Student: Let's begin with the starting sequences. The target is an exonuclease domain-containing protein from Virgibacillus, possibly just one domain of it.
Target: MFVSIDFETANEKRSSPCAVGIVIANETDIIDEYYSLIHPLAEFRSMNINIHGITPKQVEDAPTFAELWPKLYQYLSRM
The binder is a nanobody.
Starting design: QVQLVESGGGLVQAGGSLRLSCAASGFTISKSQVYWYRQAPGKEREWVAAILTIFDLPRYADSVKGRFTISRDNAKNTVYLQMNSLKPEDTAVYYCNVARFYSIRRVESYWGQGTQVTVSA

Structure prediction before any mutation:
């Protein structure tokens, strides 16, 4: 069983996450997927928006990474 | 195919309570981010509350903290907004909004039709 965690960023900085995806899979199948928007607390670059399609408007009321991290950590620790 | 239907609005006296429902069809709400917004006449739409359903992570605007509670019932594919200690300034049309992910790079936003909440002094 494999767990993959990927982020999209608002700009070139790693401190600007605007979405997270968690994929749980075995050797042949995706078992489950979980996603969340994240408020990056940073400016969006148009190049990043063009790549992933996530806009400032979509994330304006989403949790920040700081709000999300304790829940994400707790979730991942139970796997 | 995706539909969100709000219900539970109405007329209530200040200090009263209402429970709003946002029922989803065409997708499973338990993996979505669900937001409640409201819009009073002549004002911009403002965020009220949100829940990241996979972690049961509720969030609230400062103006409603301690009075409103967002919750979910996955079996009914529904999110609720329990509104207590209502004030005349809570008068608005309330909308639910869902961010539904198909993948990390494909998220779609859906809106309900709105439900009117009127709080009389």
């Amino acid at each position: 069983m494999f767990v993959s965690i990927d982020f999209e960023t608002a700009n070139e900085k790693r401190s600007s996450p605007c979405a997270v995806g968690i994929v749980i899979a075995n050797e042949t199948d995706i078992i489950d997927e979980y996603y969340s928007l994240i408020h990056p607390l940073a400016e969006f670059r148009s190049m990043n928006i063009n790549i992933h399609g996530i806009t400032p408007k979509q994330v304006e009321d989403a949790p920040t990474f700081a709000e999300l991290w304790p829940k994400l950590y707790q979730y991942l620790s139970r796997m | 195919q995706v539909q969100l239907v709000e219900s539970g609005g109405g007329l209530v006296q200040a200090g009263g309570s209402l429970r709003l429902s946002c029922a989803a069809s065409g997708f499973t709400i338990s993996k979505s981010q669900v937001y409640w917004y409201r819009q009073a006449p002549g004002k911009e739409r403002e965020w009220v509350a949100a829940i990241l359903t996979i972690f049961d992570l509720p969030r609230y605007a400062d103006s409603v903290k301690g009075r409103f509670t967002i919750s979910r019932d996955n079996a009914k594919n529904t999110v609720y907004l329990q509104m207590n200690s209502l004030k005349p300034e809570d008068t608005a049309v309330y909308y639910c909004n869902v961010a539904r992910f198909y993948s990390i790079r494909r998220v779609e936003s859906y809106w309900g039709q709105g439900t009117q909440v009127t709080v009389s002094a």
How does it sit?

Tutor: Number each chain straight through from its first residue, not by an antibody scheme. In the model, CDR3 lies on the target's strands: Ile104 nestles among Asp6, Phe7, Glu8, Ala19, Val20, Gly21 and Tyr35, Phe101 covers Tyr35, Ser36 and Leu37, and Arg105 pairs with Glu8. CDR2 reaches a helix, with Phe55 and Leu57 against Leu68 and Lys71. At the edge, Arg59 holds Asp61 and Glu67, near Tyr35, Tyr37 and Trp47 of the binder. In CDR1, Lys31 pairs with Asp32 and Gln33 bonds to Ser36. Nothing here was measured in a lab; the structures and the binding effects are all computed.

Student: Start with Ile104Gln in CDR3. The isoleucine touches that mostly nonpolar group around Val20. Does the substitution make the binder stickier?

Tutor: No, it is predicted to be far less sticky than the starting design, which stays the working design. The model finds no placement it trusts for Gln104. A likely reason is that a polar side chain is a poor swap for a greasy one here.

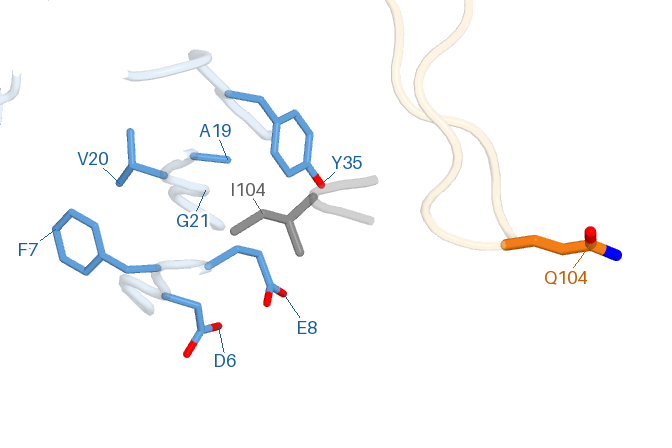
Ile104Gln laid onto the earlier design's pose, with the old side chain gray, the new one orange and target residues Asp6, Phe7, Glu8, Ala19, Val20, Gly21 and Tyr35 blue. Each close-up shows one of several predicted models, with close polar atoms joined by dashes; the text counts only contacts that most of the models share.

Student: Next, a triple: Tyr35Leu, Arg59Ile and Ser103Tyr. The binder's Tyr35 rests on the target's Asp61 and Ala62. Arg59 bonds to the backbone of Asp61, touches Pro63 and pairs with Glu67. Ser103 only grazes the target's Tyr35. Improvement or regression?

Tutor: A regression, and a large one by prediction, so the working design is unchanged. None of the three new residues gets a reliable position. Losing the positive charge that faced Glu67 may contribute, but the three changes can't be separated.

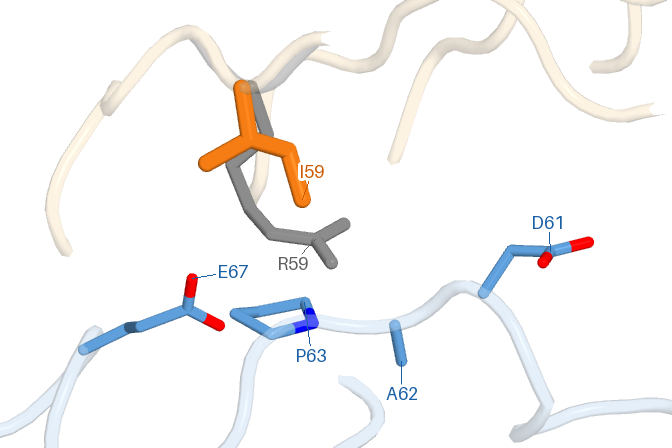
Arg59Ile laid onto the earlier design's pose, with target residues Asp61, Ala62, Pro63 and Glu67.

Student: My supervisor wants this one checked: Ile104Arg, at the same nonpolar spot as before. Is it a better binder than the working design?

Tutor: No, it's predicted to be a much poorer one, and Ile104 stays. Again the pose is too uncertain to read contacts from. Perhaps a bulky charge fits badly where isoleucine met nonpolar neighbors, though Asp6 and Glu8 are also close.

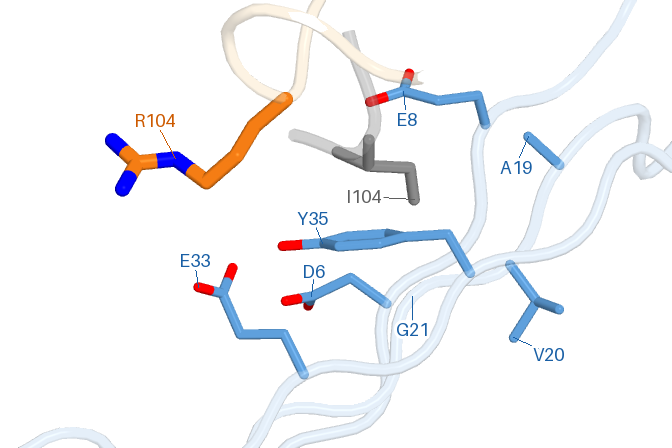
Ile104Arg laid onto the earlier design's pose, with target residues Asp6, Glu8, Ala19, Val20, Gly21, Glu33 and Tyr35.

Student: Now Arg59Phe alone, replacing the arginine that holds Asp61, Pro63 and Glu67. Is it stickier?

Tutor: No, less sticky, according to the prediction, so Arg59 stays. Phe59 still lies against Pro63 and Glu67, but the hydrogen bond and salt bridge are gone. Nearby, Leu52 shifts from Ser36 to Pro63, and the side chain of Thr53 bonds to the backbone of the target's Tyr35. Phenylalanine probably falls short because it has no charge to offer Glu67.

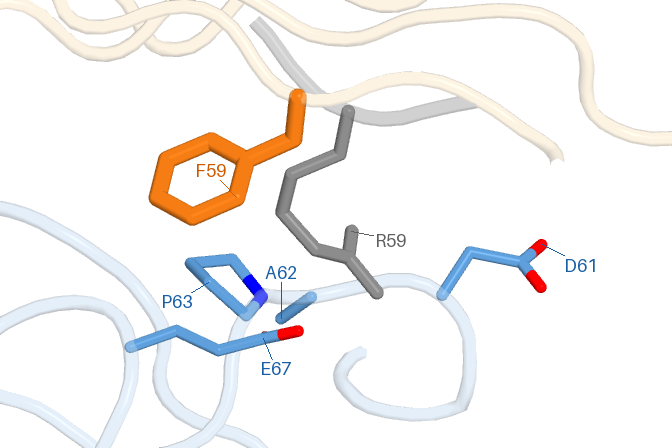
Arg59Phe, with target residues Asp61, Ala62, Pro63 and Glu67.

Student: Leu52Ile, then, in CDR2. The leucine sits on Ser36. Improvement or regression over the working design?

Tutor: Neither; the two are predicted to perform on par, and the working design keeps Leu52. Ile52 leans on Pro63 instead, and Ile54 picks up Tyr75. The two side chains are alike in size and greasiness, which may be why little changes.

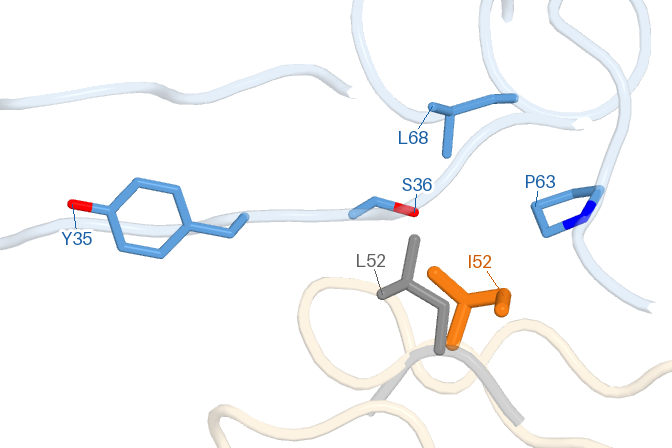
Leu52Ile, with target residues Tyr35, Ser36, Pro63 and Leu68.

Student: Back to the arginine at the edge, with Arg59His. It would replace the same bonds to Asp61 and Glu67. Is this the better binder?

Tutor: No, it comes out as the poorer binder in the predictions, and Arg59 remains. His59 only brushes Asp61 and Glu67. Histidine is shorter and usually carries little positive charge, so it is probably a weak stand-in.

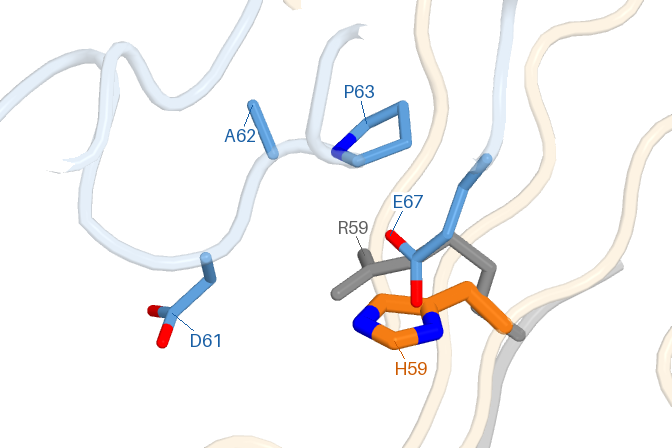
Arg59His, with target residues Asp61, Ala62, Pro63 and Glu67.

Student: Another triple: Leu52Pro, Ile54Val and Ser103Glu. Leu52 touches Ser36, Ile54 touches Tyr34, and Ser103 skims the target's Tyr35. Stickier?

Tutor: No, less sticky by prediction, so all three are dropped. Pro52 makes a hydrogen bond to Ser36 through its own backbone and meets Pro63. Val54 keeps Tyr34, and Glu103 still hardly reaches Tyr35. These contacts don't explain the drop, and nothing shows which change is to blame.

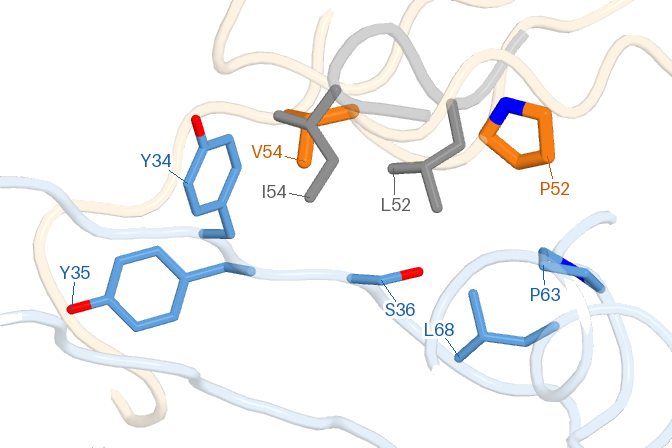
Leu52Pro and Ile54Val, with target residues Tyr34, Tyr35, Ser36, Pro63 and Leu68.

Student: Phe101Val in CDR3 next. The phenylalanine covers the target's Tyr35, Ser36 and Leu37. Improvement or regression?

Tutor: A regression, with a large predicted loss; Phe101 stays. The model can't place Val101 with any certainty. Valine is smaller and has no ring, so it likely covers that strand poorly.

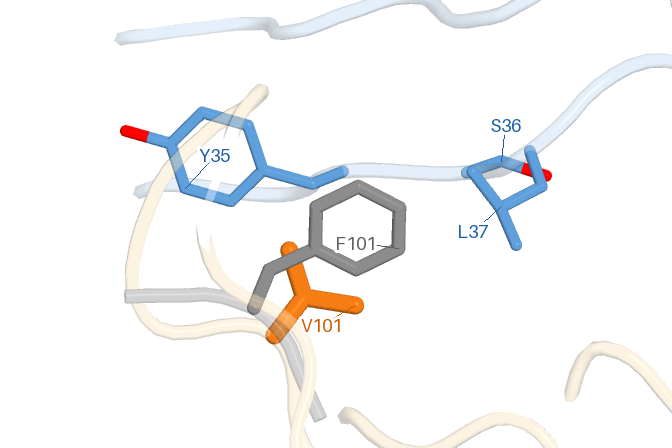
Phe101Val, with target residues Tyr35, Ser36 and Leu37.

Student: Three at once: Leu52Asp, Phe55Ile and Ile104Arg. Leu52 sits on Ser36, Phe55 on Leu68, Lys71, Leu72 and Tyr75, and Ile104 in its group around Val20. Is this a better binder than the working design?

Tutor: Yes, it's the better binder by prediction, and it becomes the working design, carrying Asp52, Ile55 and Arg104. Asp52 hydrogen-bonds to Tyr34. Ile55 keeps Lys71, Leu72 and Tyr75 and adds Tyr34. Arg104 pairs with Glu8, touches Tyr35, His52 and Ile54, and bonds to Tyr35 through its backbone. Asp56 also makes a backbone bond to Lys71, while Lys31 loses its salt bridge with Asp32. The new pairing of opposite charges at Glu8 is a plausible help. Since Ile104Arg failed alone, its companions seem to matter, but we can't say which one.

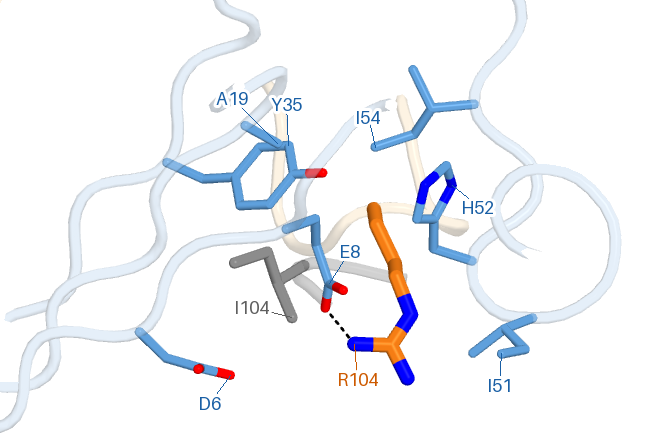
Ile104Arg in the triple variant, with target residues Asp6, Glu8, Ala19, Tyr35, Ile51, His52 and Ile54.

Student: On that new background, Leu57Ile. The leucine lies against Leu68 and Lys71. Does it make the binder stickier?

Tutor: No, far less sticky, the model predicts, so Leu57 stays. No dependable pose emerges for Ile57. Both residues are greasy and equal in size, so the difference may lie in their shape, but the contacts don't settle it.

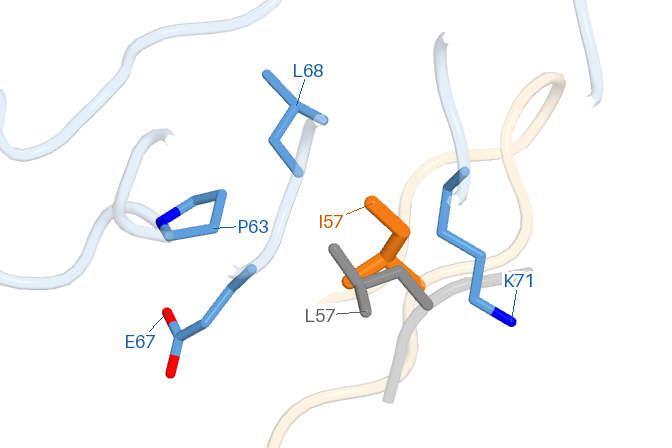
Leu57Ile, with target residues Pro63, Glu67, Leu68 and Lys71.

Student: Now Ile55Thr, Ser103Lys and Arg105Thr together. Ile55 touches Tyr34, Lys71, Leu72 and Tyr75. Ser103 barely meets the target's Tyr35. Arg105 now bonds to the backbone of Ile51 and rests on His52. Improvement or regression?

Tutor: A regression, predicted to be large; the working design stands. The model is unsure where any of the new side chains go. Threonine is smaller and more polar than isoleucine and lacks arginine's charge and reach, so either threonine could hurt. The trial can't tell them apart.

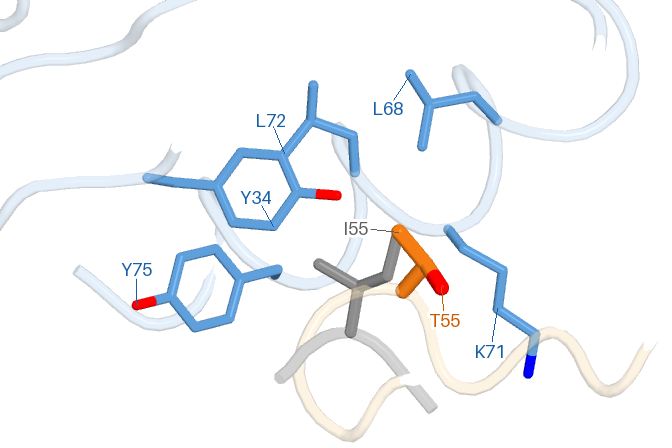
Ile55Thr laid onto the earlier design's pose, with target residues Tyr34, Leu68, Lys71, Leu72 and Tyr75.

Student: One for my supervisor again: Tyr35Asp in CDR1. In the working design that tyrosine only lightly touches Asp61. Is the variant a better binder?

Tutor: No, a poorer one by prediction, and the binder's Tyr35 is kept. Asp35 holds no lasting contact with the target, although Arg104 gains a salt bridge with Asp6. Putting a negative charge near the target's own Asp61 is probably unfavorable.

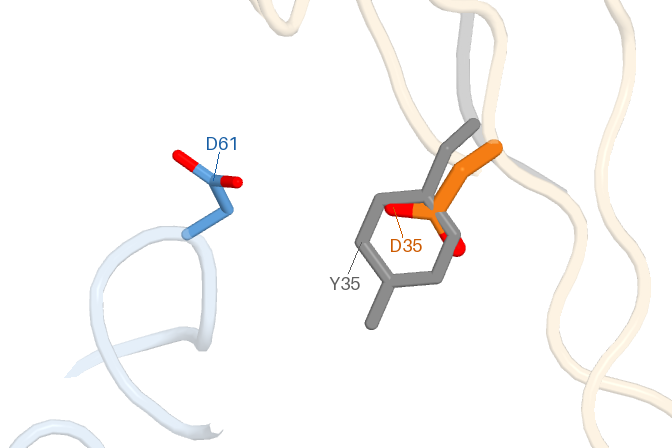
Tyr35Asp, with target residue Asp61.

Student: What about Asp52Glu? It keeps the charge, and Asp52 currently bonds to Tyr34. Stickier?

Tutor: No, it's predicted to be less sticky, so Asp52 stays. Glu52 leaves Tyr34 for Pro63. Lys31 regains Asp32, and Gln33 touches Ser36 and moves its bond from the backbone of Tyr35 to that of Leu37. Asp56 loses its bond to Lys71. With the charge unchanged, glutamate's extra length is the likely problem.

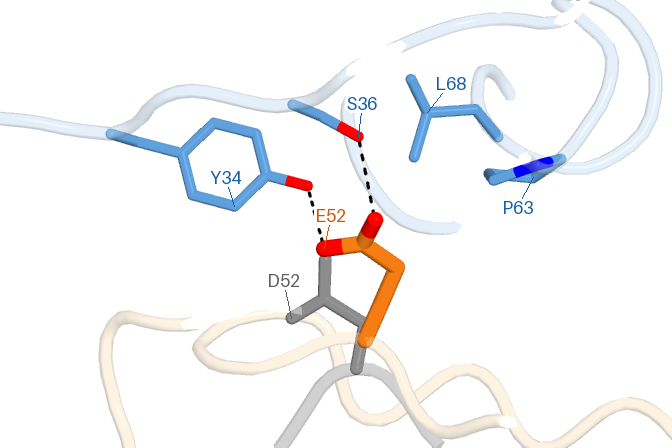
Asp52Glu, with target residues Tyr34, Ser36, Pro63 and Leu68.

Student: Then Phe101Trp, where the phenylalanine touches the target's Tyr35 and Leu37. Improvement or regression over the working design?

Tutor: Neither; the prediction puts them level, and Phe101 is retained. Trp101 keeps Tyr35 but gives up Leu37. Both side chains are large and aromatic, which may be what this spot requires.

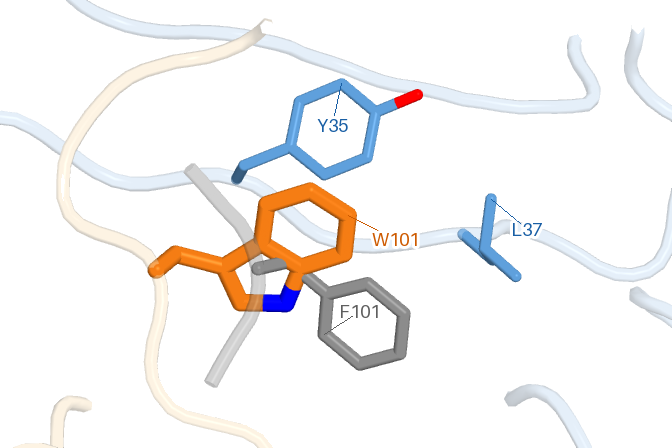
Phe101Trp, with target residues Tyr35 and Leu37.

Student: Arg59Gln now. In this design Arg59 bonds to the backbone of Asp61 and touches Ala62 and Pro63. Is it the better binder?

Tutor: No, it's a much poorer binder in the predictions, so Arg59 stays. Gln59 keeps only Pro63, and the binder's Tyr37 loses its hydrogen bond to Asp61. Leu57 gains Pro63 and Arg104 gains a salt bridge with Asp6, evidently without making up for it. Glutamine is shorter and uncharged, which likely costs the grip on this edge.

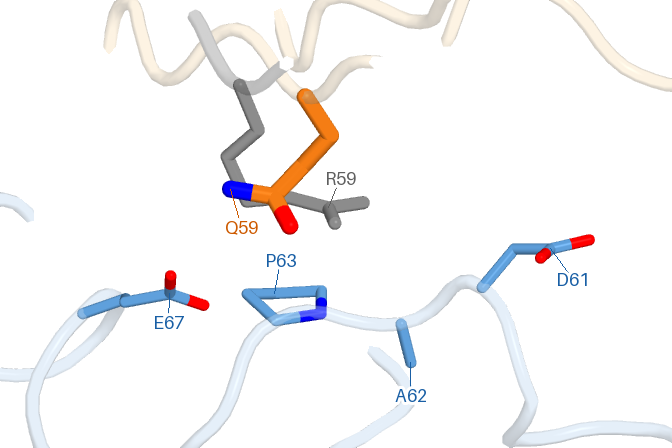
Arg59Gln, with target residues Asp61, Ala62, Pro63 and Glu67.

Student: A triple that returns isoleucine to 104: Gln33Tyr, Ser103Met and Arg104Ile. Gln33 bonds to the backbone of the target's Tyr35, Ser103 grazes that tyrosine, and Arg104 pairs with Glu8 and also touches Tyr35, His52 and Ile54. Stickier?

Tutor: No, far less sticky, by prediction, and none of it is carried forward. Tyr33 keeps the backbone bond, and Met103 still hardly touches the target. Ile104 retains only His52 and Ile54, while Leu57 gains Pro63. Losing the charge opposite Glu8 may well matter, but three changes came together.

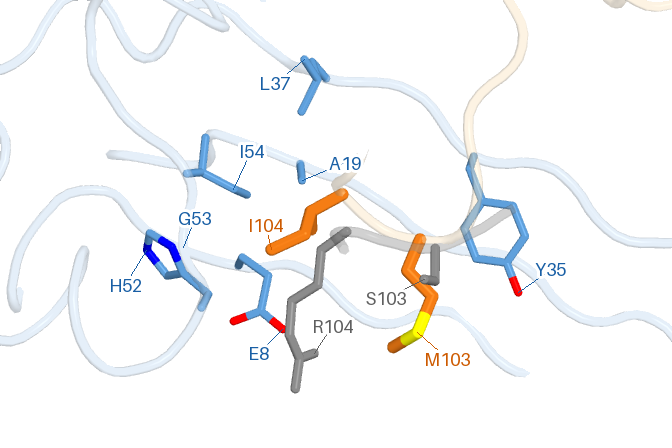
Arg104Ile and Ser103Met, with target residues Glu8, Ala19, Tyr35, Leu37, His52, Gly53 and Ile54.

Student: Asp52Gln, Ile55Thr and Ser103Arg. Asp52 bonds to Tyr34, Ile55 spans Tyr34, Lys71, Leu72 and Tyr75, and Ser103 is still at the fringe of the target's Tyr35. Improvement or regression?

Tutor: A regression, again a large one in the predictions, so the working design holds. The modelled pose is too doubtful to assign contacts. Thr55 offers less greasy surface than isoleucine, which could be part of it, but the shares can't be divided.

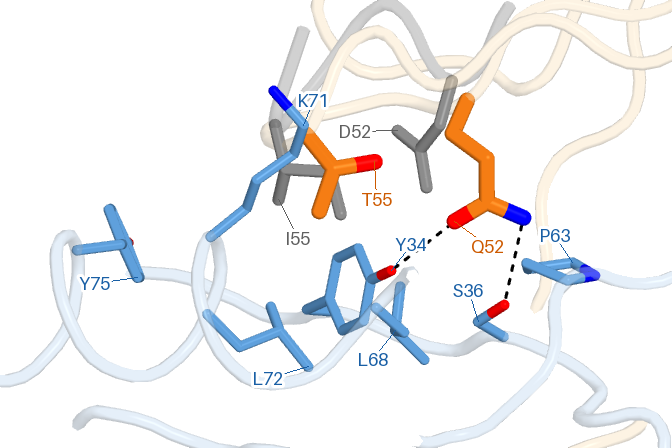
Ile55Thr and Asp52Gln, with target residues Tyr34, Ser36, Pro63, Leu68, Lys71, Leu72 and Tyr75.

Student: And Ile54Ser, in the middle of CDR2, where the isoleucine touches Tyr34 and Tyr75. Is it a better binder than the working design?

Tutor: Yes, it's predicted to be the better binder, and Ser54 joins the working design. Ser54 keeps Tyr34 and lets go of Tyr75, while Lys31 recovers its salt bridge with Asp32. That charge pair may help, but the contacts don't fully account for the gain.

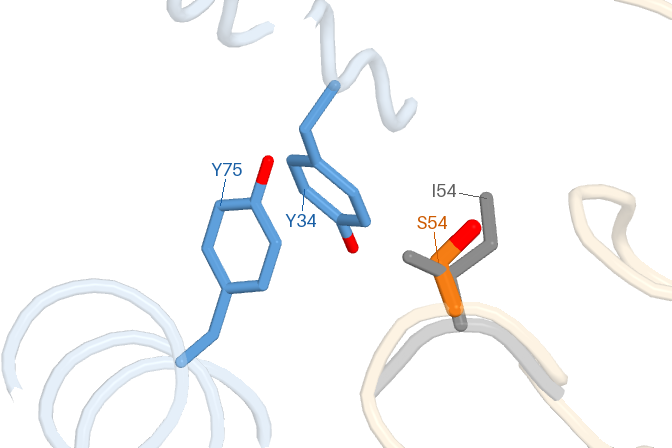
Ile54Ser, with target residues Tyr34 and Tyr75.

Student: So which design is best overall?

Tutor: That last one. It carries Leu52Asp, Ile54Ser, Phe55Ile and Ile104Arg, and is predicted to bind far better than the start, with a confident modelled interface.
Final design: QVQLVESGGGLVQAGGSLRLSCAASGFTISKSQVYWYRQAPGKEREWVAAIDTSIDLPRYADSVKGRFTISRDNAKNTVYLQMNSLKPEDTAVYYCNVARFYSRRRVESYWGQGTQVTVSA

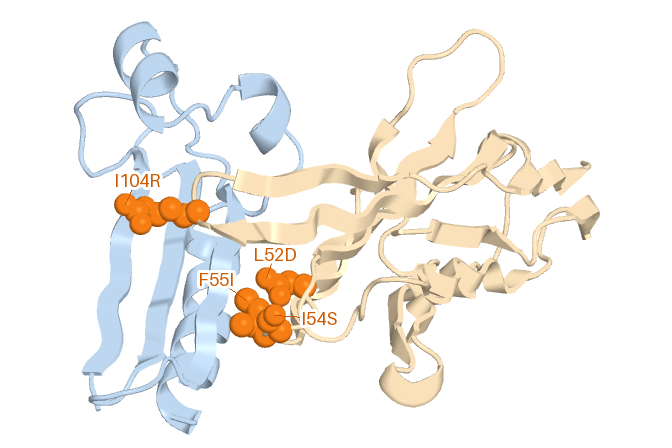
The whole final complex, with the target pale blue, the binder pale orange and the side chains that differ from the start shown as orange spheres.

Student: What does this target want from a binder, then?

Tutor: The predictions favor a long, positively charged side chain at 59, by the target's Asp61 and Pro63: phenylalanine, histidine and glutamine each did worse alone. They favor a large aromatic at 101 over the target's Tyr35, where tryptophan matched phenylalanine and valine failed. At 57, keep leucine against Leu68 and Lys71; even isoleucine was costly.

At 104, context decides. Arginine facing Glu8 belongs to the best design, yet it failed alone on the starting background, so bring it in with Asp52 and Ile55. On that background, aspartate at 52 suits Tyr34 better than the longer glutamate. Position 55 seems to want a greasy side chain, since threonine appeared only in losing sets, though never by itself. Serine at 54 is favored, for reasons that remain partly open.

Avoid a negative charge at 35, near the target's Asp61. Arg105, beside Glu8 and His52, looks worth keeping, but its only replacement came with two other changes. Position 103 stays unresolved: it hardly touches the target, and its substitutions were always part of losing groups.